Target, an mRNA interferase from Clostridia: MAGRIYRGDLYYVDLEPVVGSEQGGLRPALIIQNNIGNFYSPTVIVAALSGRIETKAKMPTHHLIKANGRLEDDSLVLLEQIRTVDKSRLHEFAGHLNESDMLDVDKCLAISIALDKLYSSR

Starting design, an 88-residue minibinder: MPEAFRGFNYEERFDILLRAFREFLELTGLENEEAEEAIRAIRRMFENRFALRNAFDEAGIVMIEAGLYEEFEEYLERKLEEELERKR

Co-folded model of the target and the binder:
Amino acid sequence: MAGRIYRGDLYYVDLEPVVGSEQGGLRPALIIQNNIGNFYSPTVIVAALSGRIETKAKMPTHHLIKANGRLEDDSLVLLEQIRTVDKSRLHEFAGHLNESDMLDVDKCLAISIALDKLYSSR
Amino acid sequence: MPEAFRGFNYEERFDILLRAFREFLELTGLENEEAEEAIRAIRRMFENRFALRNAFDEAGIVMIEAGLYEEFEEYLERKLEEELERKR
């Protein structure tokens, strides 16, 4: 309603229910869907964030982002924990990742879904 | 989004995008409140270090709704080529 949702936005998202090792709860998540979808679709695609940096060893699908005024602690964006959610699951806006972060996120996402050869070679 | 943007730094990319968008709006007679809102949004994106992609998509939505997206992309591509020649 108010503003547009952009790729790179962080929102608190209600990820329940979940099964097994899926990331759940009300937590920050990163909008990774393309902006045409963000503007016109009732759904968005998100990647969950986790504050468990030490227990989630650095993996090629994880991107570290630093704490800011809206994120209290450093967090990992988990590009293997991606979901389509209805926009009604989006709660409070939690910031926006700059271009440098999004370039790294793009690399992580490509690895997660096996597009890394196409991405890196083209 | 044109590959030719790779030849430019962050500031140059936003500058070229905004100039091309404003010029194309003038050439096609699309100077209205929706277009002005998009220009303001793109400026805020630059100030807040948003990825160029978000700014390009903001201009793109205006052009999709006007039925001129392909024409705008072609115009932007030509503008980028001209700017690359100037850097030589």

The site on the target comprised helical residues Asn35, Ile36, Phe39, Tyr40 and Glu99, strand residue Asp9, and loop residues Met1, Arg4, Tyr6, Arg7, His96 and Asn98. All structures were modelled, so every binding effect below is a prediction rather than a measurement.

## Variant 1: R49G

Binder loop residue Arg49 formed a backbone-to-backbone hydrogen bond with target Glu99. With glycine there, computed binding went up, and the variant became the running best. The bond, which needs no side chain, persisted. The contacts did not explain the gain, though glycine may have eased the loop's geometry.

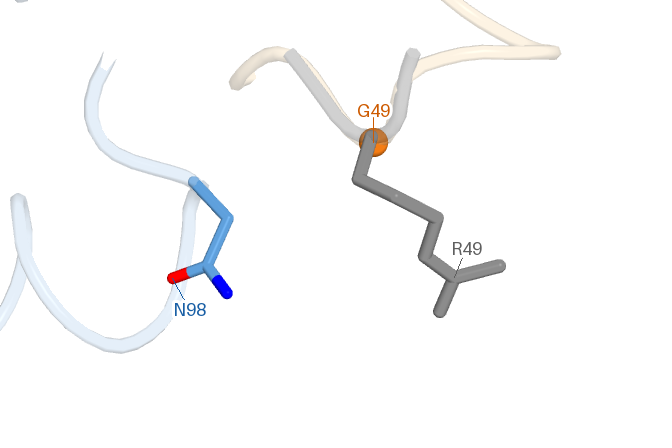
R49G near target Asn98, with the old side chain gray, the new residue orange and the target blue. These views use one predicted model apiece and draw its polar contacts as dashes; the text counts only contacts that most of the models share.

## Variant 2: A41M/E58K/I61F/I64L

Binder Ala41 grazed target Met1 and Tyr6, Glu58 paired with target Arg4 and hydrogen-bonded to Tyr6, and Ile61 and Ile64 rested against target Phe39 and Ile36, respectively. The modelled interaction became far weaker. The binder could not be placed reliably. Lysine facing Arg4 may have turned attraction into repulsion, but no mutation was isolated.

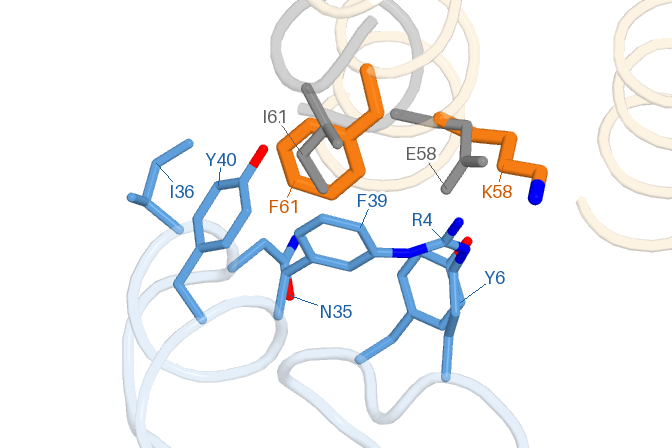
I61F and E58K with target Arg4, Tyr6, Asn35, Ile36, Phe39 and Tyr40.

## Variant 3: N54D/I64V

In binder helix 4, Asn54 lay against target Tyr6 and hydrogen-bonded to Asn35 and the Arg7 backbone, while Ile64 touched target Ile36. The predicted effect was strongly negative, and no dependable complex emerged. Aspartate lacks asparagine's side-chain hydrogen-bond donor, a plausible cause, although Val64 may have contributed.

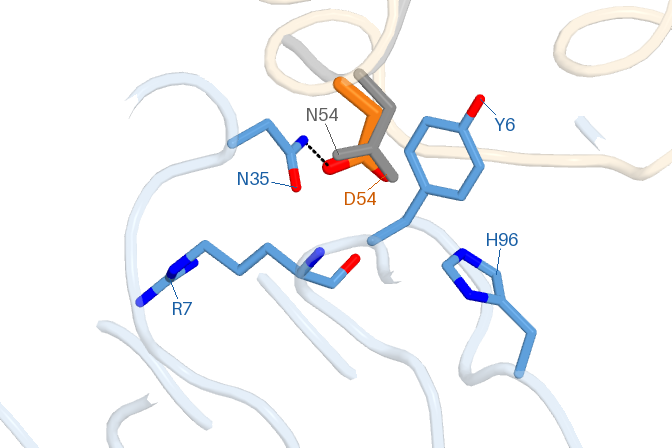
N54D with target Tyr6, Arg7, Asn35 and His96.

## Variant 4: A51Y

Ala51, in the binder loop, sat against target Glu99. Tyrosine underperformed badly in silico. It reached target Met102 and hydrogen-bonded to Asp106, but binder Tyr10 and Gly49 lost their contacts with Glu99. The large ring probably displaced the loop, costing more than its new contacts returned.

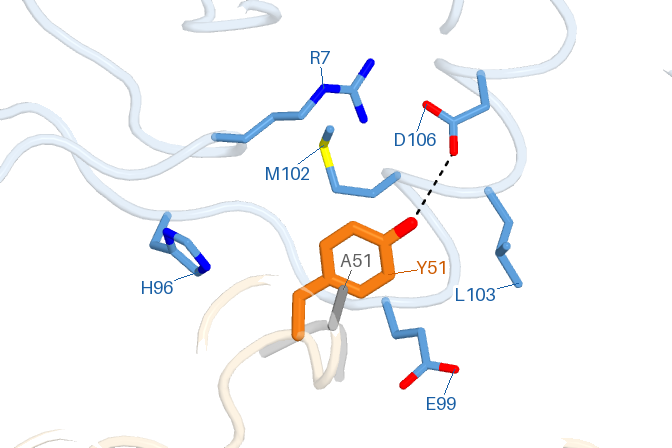
A51Y with target Arg7, His96, Glu99, Met102, Leu103 and Asp106.

## Variant 5: F50L/A51H/E58Y/E65S

Binder Phe50 leaned on target His96 and Ala51 on Glu99. Binder Glu58 engaged target Arg4 and Tyr6, while Glu65 skimmed Phe39 and Tyr40. Computed binding went down sharply, and the binder's position became uncertain. Crowding at position 51 and removal of the charge facing Arg4 were both possible causes.

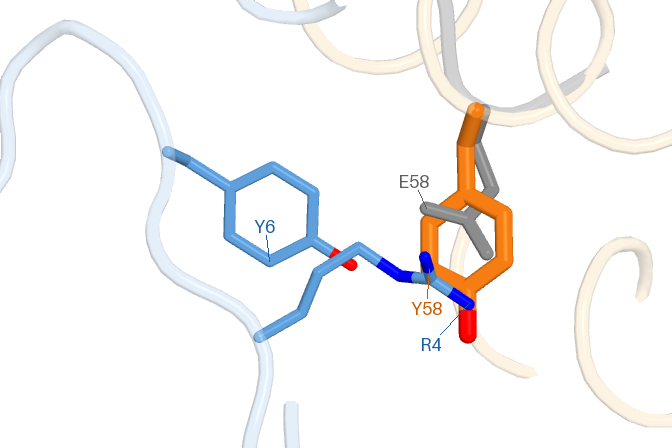
E58Y with target Arg4 and Tyr6, the variant overlaid on the earlier design's pose.

## Variant 6: R53F

Arg53 of binder helix 4 made only glancing contact with target Asn35. The predicted effect was neutral, and the mutation was not retained. The new ring lay against target Arg7 and Met102, and binder Leu52 gained a backbone hydrogen bond to Glu99, so added contacts alone were evidently insufficient.

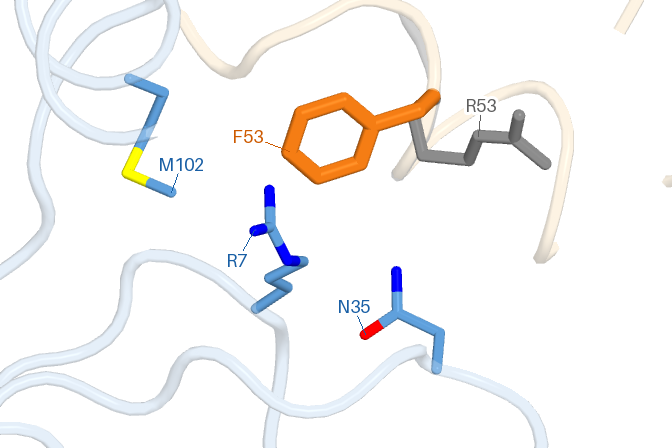
R53F with target Arg7, Asn35 and Met102.

## Variant 7: F50W/A51S

In the binder loop, Phe50 contacted target His96, and Ala51 contacted Glu99. The modelled interaction became much stronger, making this the running best. Trp50 spanned target Met1, Tyr6 and His96, Ser51 stayed against Glu99, and binder Glu58 settled against Tyr6. The broader indole ring probably filled this surface better, although the mutations were made together.

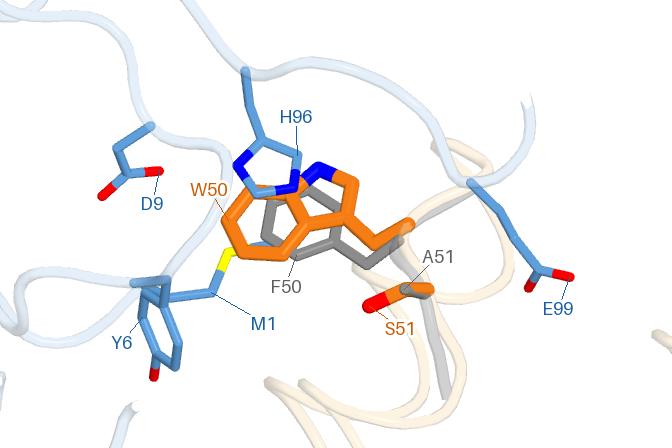
F50W and A51S with target Met1, Tyr6, Asp9, His96 and Glu99.

## Variant 8: N54S/I64L

Binder Asn54 touched target Tyr6 and hydrogen-bonded to Asn35, His96 and the Arg7 backbone, whereas Ile64 only brushed target Ile36 and Tyr40. The pair was expected to hurt binding. Ser54 kept just the Asn35 bond, and Leu64 remained marginal. Serine was probably too short to bridge asparagine's partners.

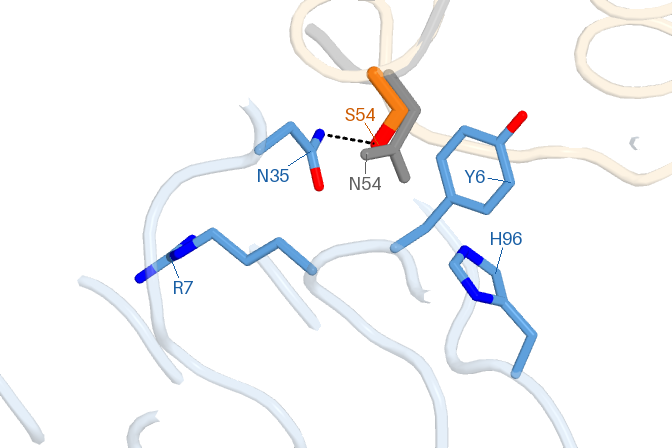
N54S with target Tyr6, Arg7, Asn35 and His96.

## Variant 9: N48Y/E65P

Binder Asn48 had no persistent target partner, and Glu65 lightly touched target Phe39 and Tyr40. The predicted effect was severely negative, leaving no trustworthy binding geometry. Proline may have disrupted helix 4, though an effect of the bulky Tyr48 could not be excluded.

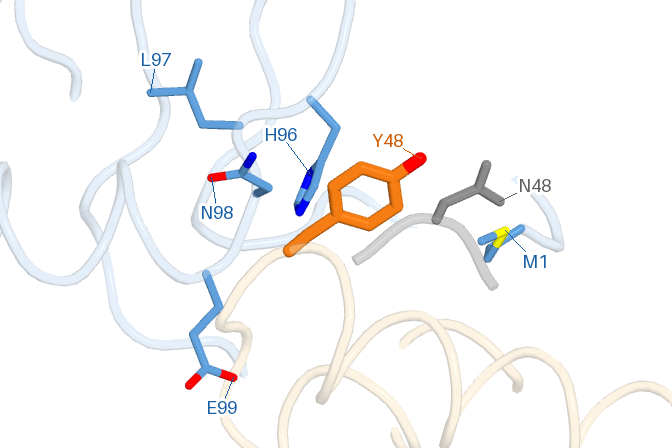
N48Y with target Met1, His96, Leu97, Asn98 and Glu99, the variant overlaid on the earlier design's pose.

## Variant 10: R13M/E34L/D57A/I64V

Binder Asp57 lay against target Asn35 and hydrogen-bonded to it. Binder Arg13 grazed target Glu99, Ile64 grazed Ile36 and Tyr40, and Glu34 had no regular partner. Computed binding dropped steeply. Ala57 still touched Asn35 without the hydrogen bond, Met13 left Glu99, and Val64 met Tyr40. Binder Arg53 paired with target Asp106 but also approached the like-charged Arg7. The lost bond and this repulsion may have contributed, but the mutations were not separated.

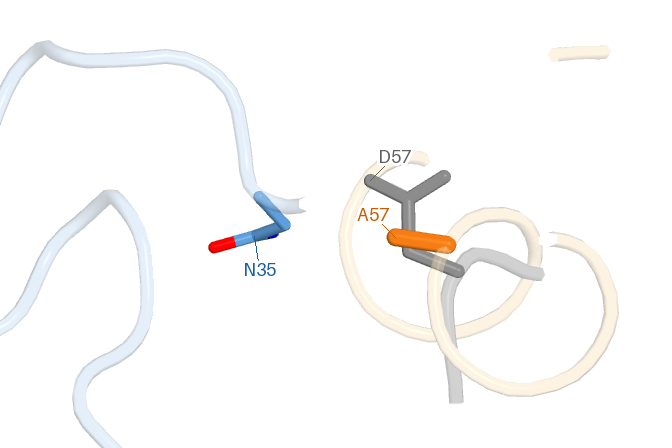
D57A with target Asn35.

## Variant 11: M45Q

Met45, in binder helix 3, rested against target Tyr6. Glutamine made the modelled interaction far weaker. It scarcely reached Tyr6, and binder Gly49 lost its backbone bond to target Glu99. A polar amide presumably suited the aromatic surface less well than methionine and loosened the neighbouring loop.

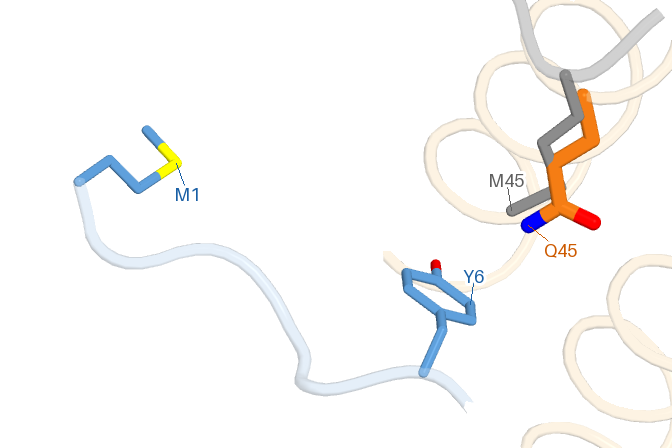
M45Q with target Met1 and Tyr6.

## Variant 12: A41L/N48D/E58F/E65Q

Binder Ala41 touched target Met1, and Glu58 formed a salt bridge with Arg4 and a hydrogen bond with Tyr6. Binder Glu65 skimmed target Phe39 and Tyr40, and Asn48 lacked a stable partner. The variant underperformed heavily in silico and could not be positioned with confidence. Phenylalanine could supply neither of Glu58's polar interactions, a likely but unisolated cause.

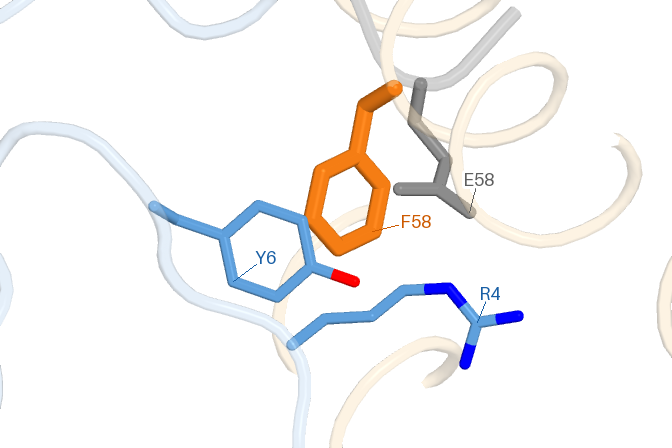
E58F with target Arg4 and Tyr6.

## Variant 13: L52N

Leu52, at the start of binder helix 4, was in faint contact with target Glu99. Computed binding was essentially unchanged, and leucine was kept. Asn52 hydrogen-bonded to Glu99 through the backbone, suggesting that the side chain mattered little.

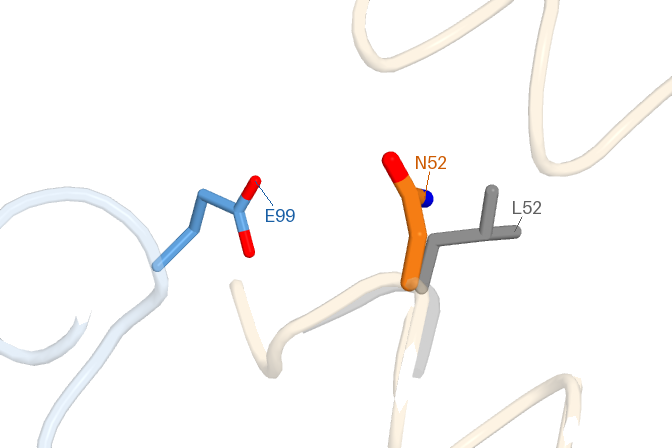
L52N with target Glu99.

## Variant 14: A41S/I64L

Binder Ala41 sat against target Met1, and Ile64 lay at the fringe of Ile36 and Tyr40. The pair was expected neither to help nor to hurt, and was not kept. Ser41 grazed target Tyr6 instead, while Leu64 stayed peripheral. This tolerance of I64L pointed to N54S as the likelier cause of the decline in variant 8.

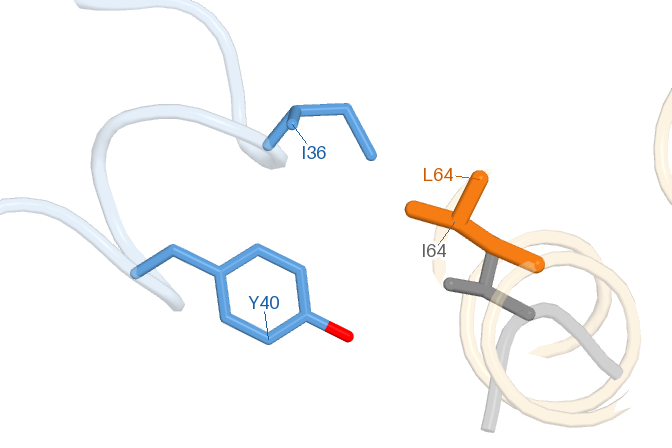
I64L with target Ile36 and Tyr40.

## Variant 15: A41I/I61V

Binder Ala41 contacted target Met1, and Ile61 contacted Arg4 and Phe39. The modelled interaction held about level, so the running best stood. Ile41 additionally reached target Ala2, while Val61 kept Phe39 but lost Arg4. Either both mutations were tolerated or their effects cancelled.

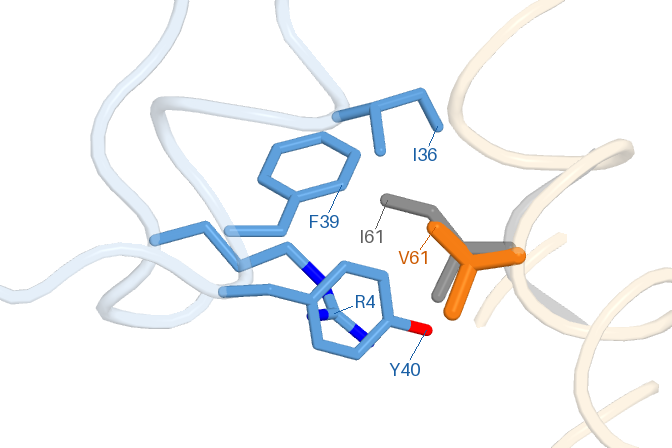
I61V with target Arg4, Ile36, Phe39 and Tyr40.

## Variant 16: Y10R/A35G/R44E/S51A

Binder Tyr10 and Ser51 lay against target Glu99, Arg44 lay against Met1, and Ala35 made no lasting target contact. This combination outperformed the running best in silico and replaced it. Arg10 formed a salt bridge with Glu99, Glu44 and Ala51 preserved their predecessors' contacts, and Gly35 remained uninvolved. The new charge pair was a plausible, though unisolated, source of the gain. The return to Ala51 also suggested that serine had been dispensable in variant 7.

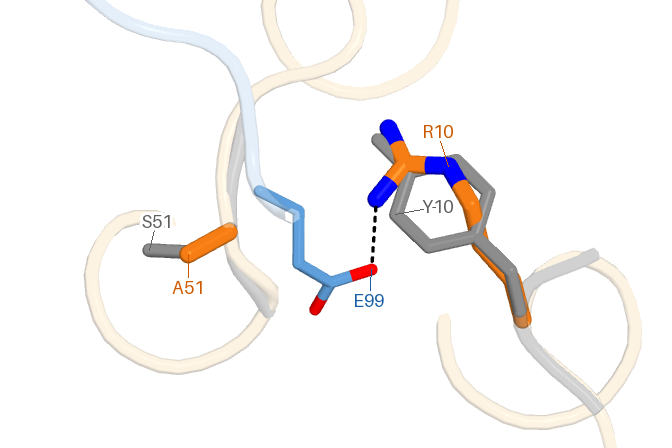
Y10R and S51A with target Glu99.

## Variant 17: W50S

Binder Trp50 covered target Met1, Tyr6 and His96. With serine, computed binding went down drastically, and tryptophan was retained. Ser50 only brushed target His96 and Glu99, while binder Met45 lost Met1 and Glu58 no longer lay against Tyr6. The large ring apparently both filled this surface and supported neighbouring contacts.

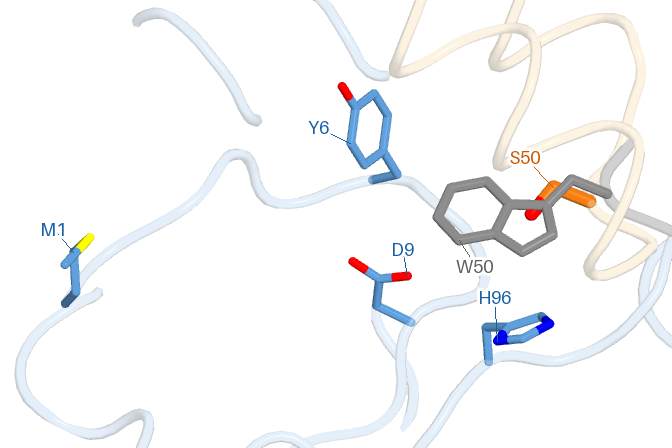
W50S with target Met1, Tyr6, Asp9 and His96.

## Final design and target preferences

Variant 16 was the best design overall: MPEAFRGFNREERFDILLRAFREFLELTGLENEEGEEAIRAIREMFENGWALRNAFDEAGIVMIEAGLYEEFEEYLERKLEEELERKR

It differed from the start by Y10R/A35G/R44E/R49G/F50W, had a confidently modelled interface, and far outperformed the starting design in silico.

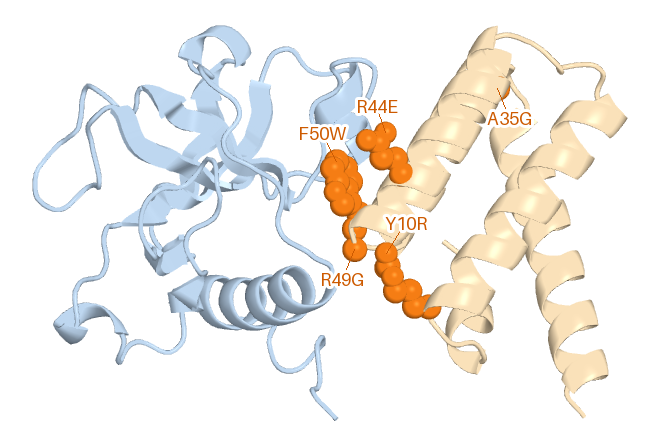
The final complex, with the target pale blue, the binder pale orange and side chains differing from the start as orange spheres.

The predictions favored a large aromatic residue at binder position 50, with tryptophan covering target Met1, Tyr6 and His96, and nonpolar Met45 alongside. Around target Glu99, they favored glycine at 49, a small residue at 51 and, less certainly, arginine at 10.

Along binder helix 4, they supported keeping Asn54 for target Asn35 and the Arg7 backbone, Asp57 for Asn35, and Glu58 for Arg4 and Tyr6, although these positions were only mutated in combinations. Aliphatic residues at 61 and 64 met the target's Phe39 and Tyr40 patch, where binder Glu65 added a hydrogen bond to Tyr40. Binder positions 41, 52 and 53 accepted some substitutions without predicted gain.

The predictions disfavored a small side chain at 50, bulk at 51, glutamine at 45 and, more tentatively, removal of the helix 4 polar partners or introduction of proline at 65. New contacts were not expected to help when they displaced the binder loop from target Glu99.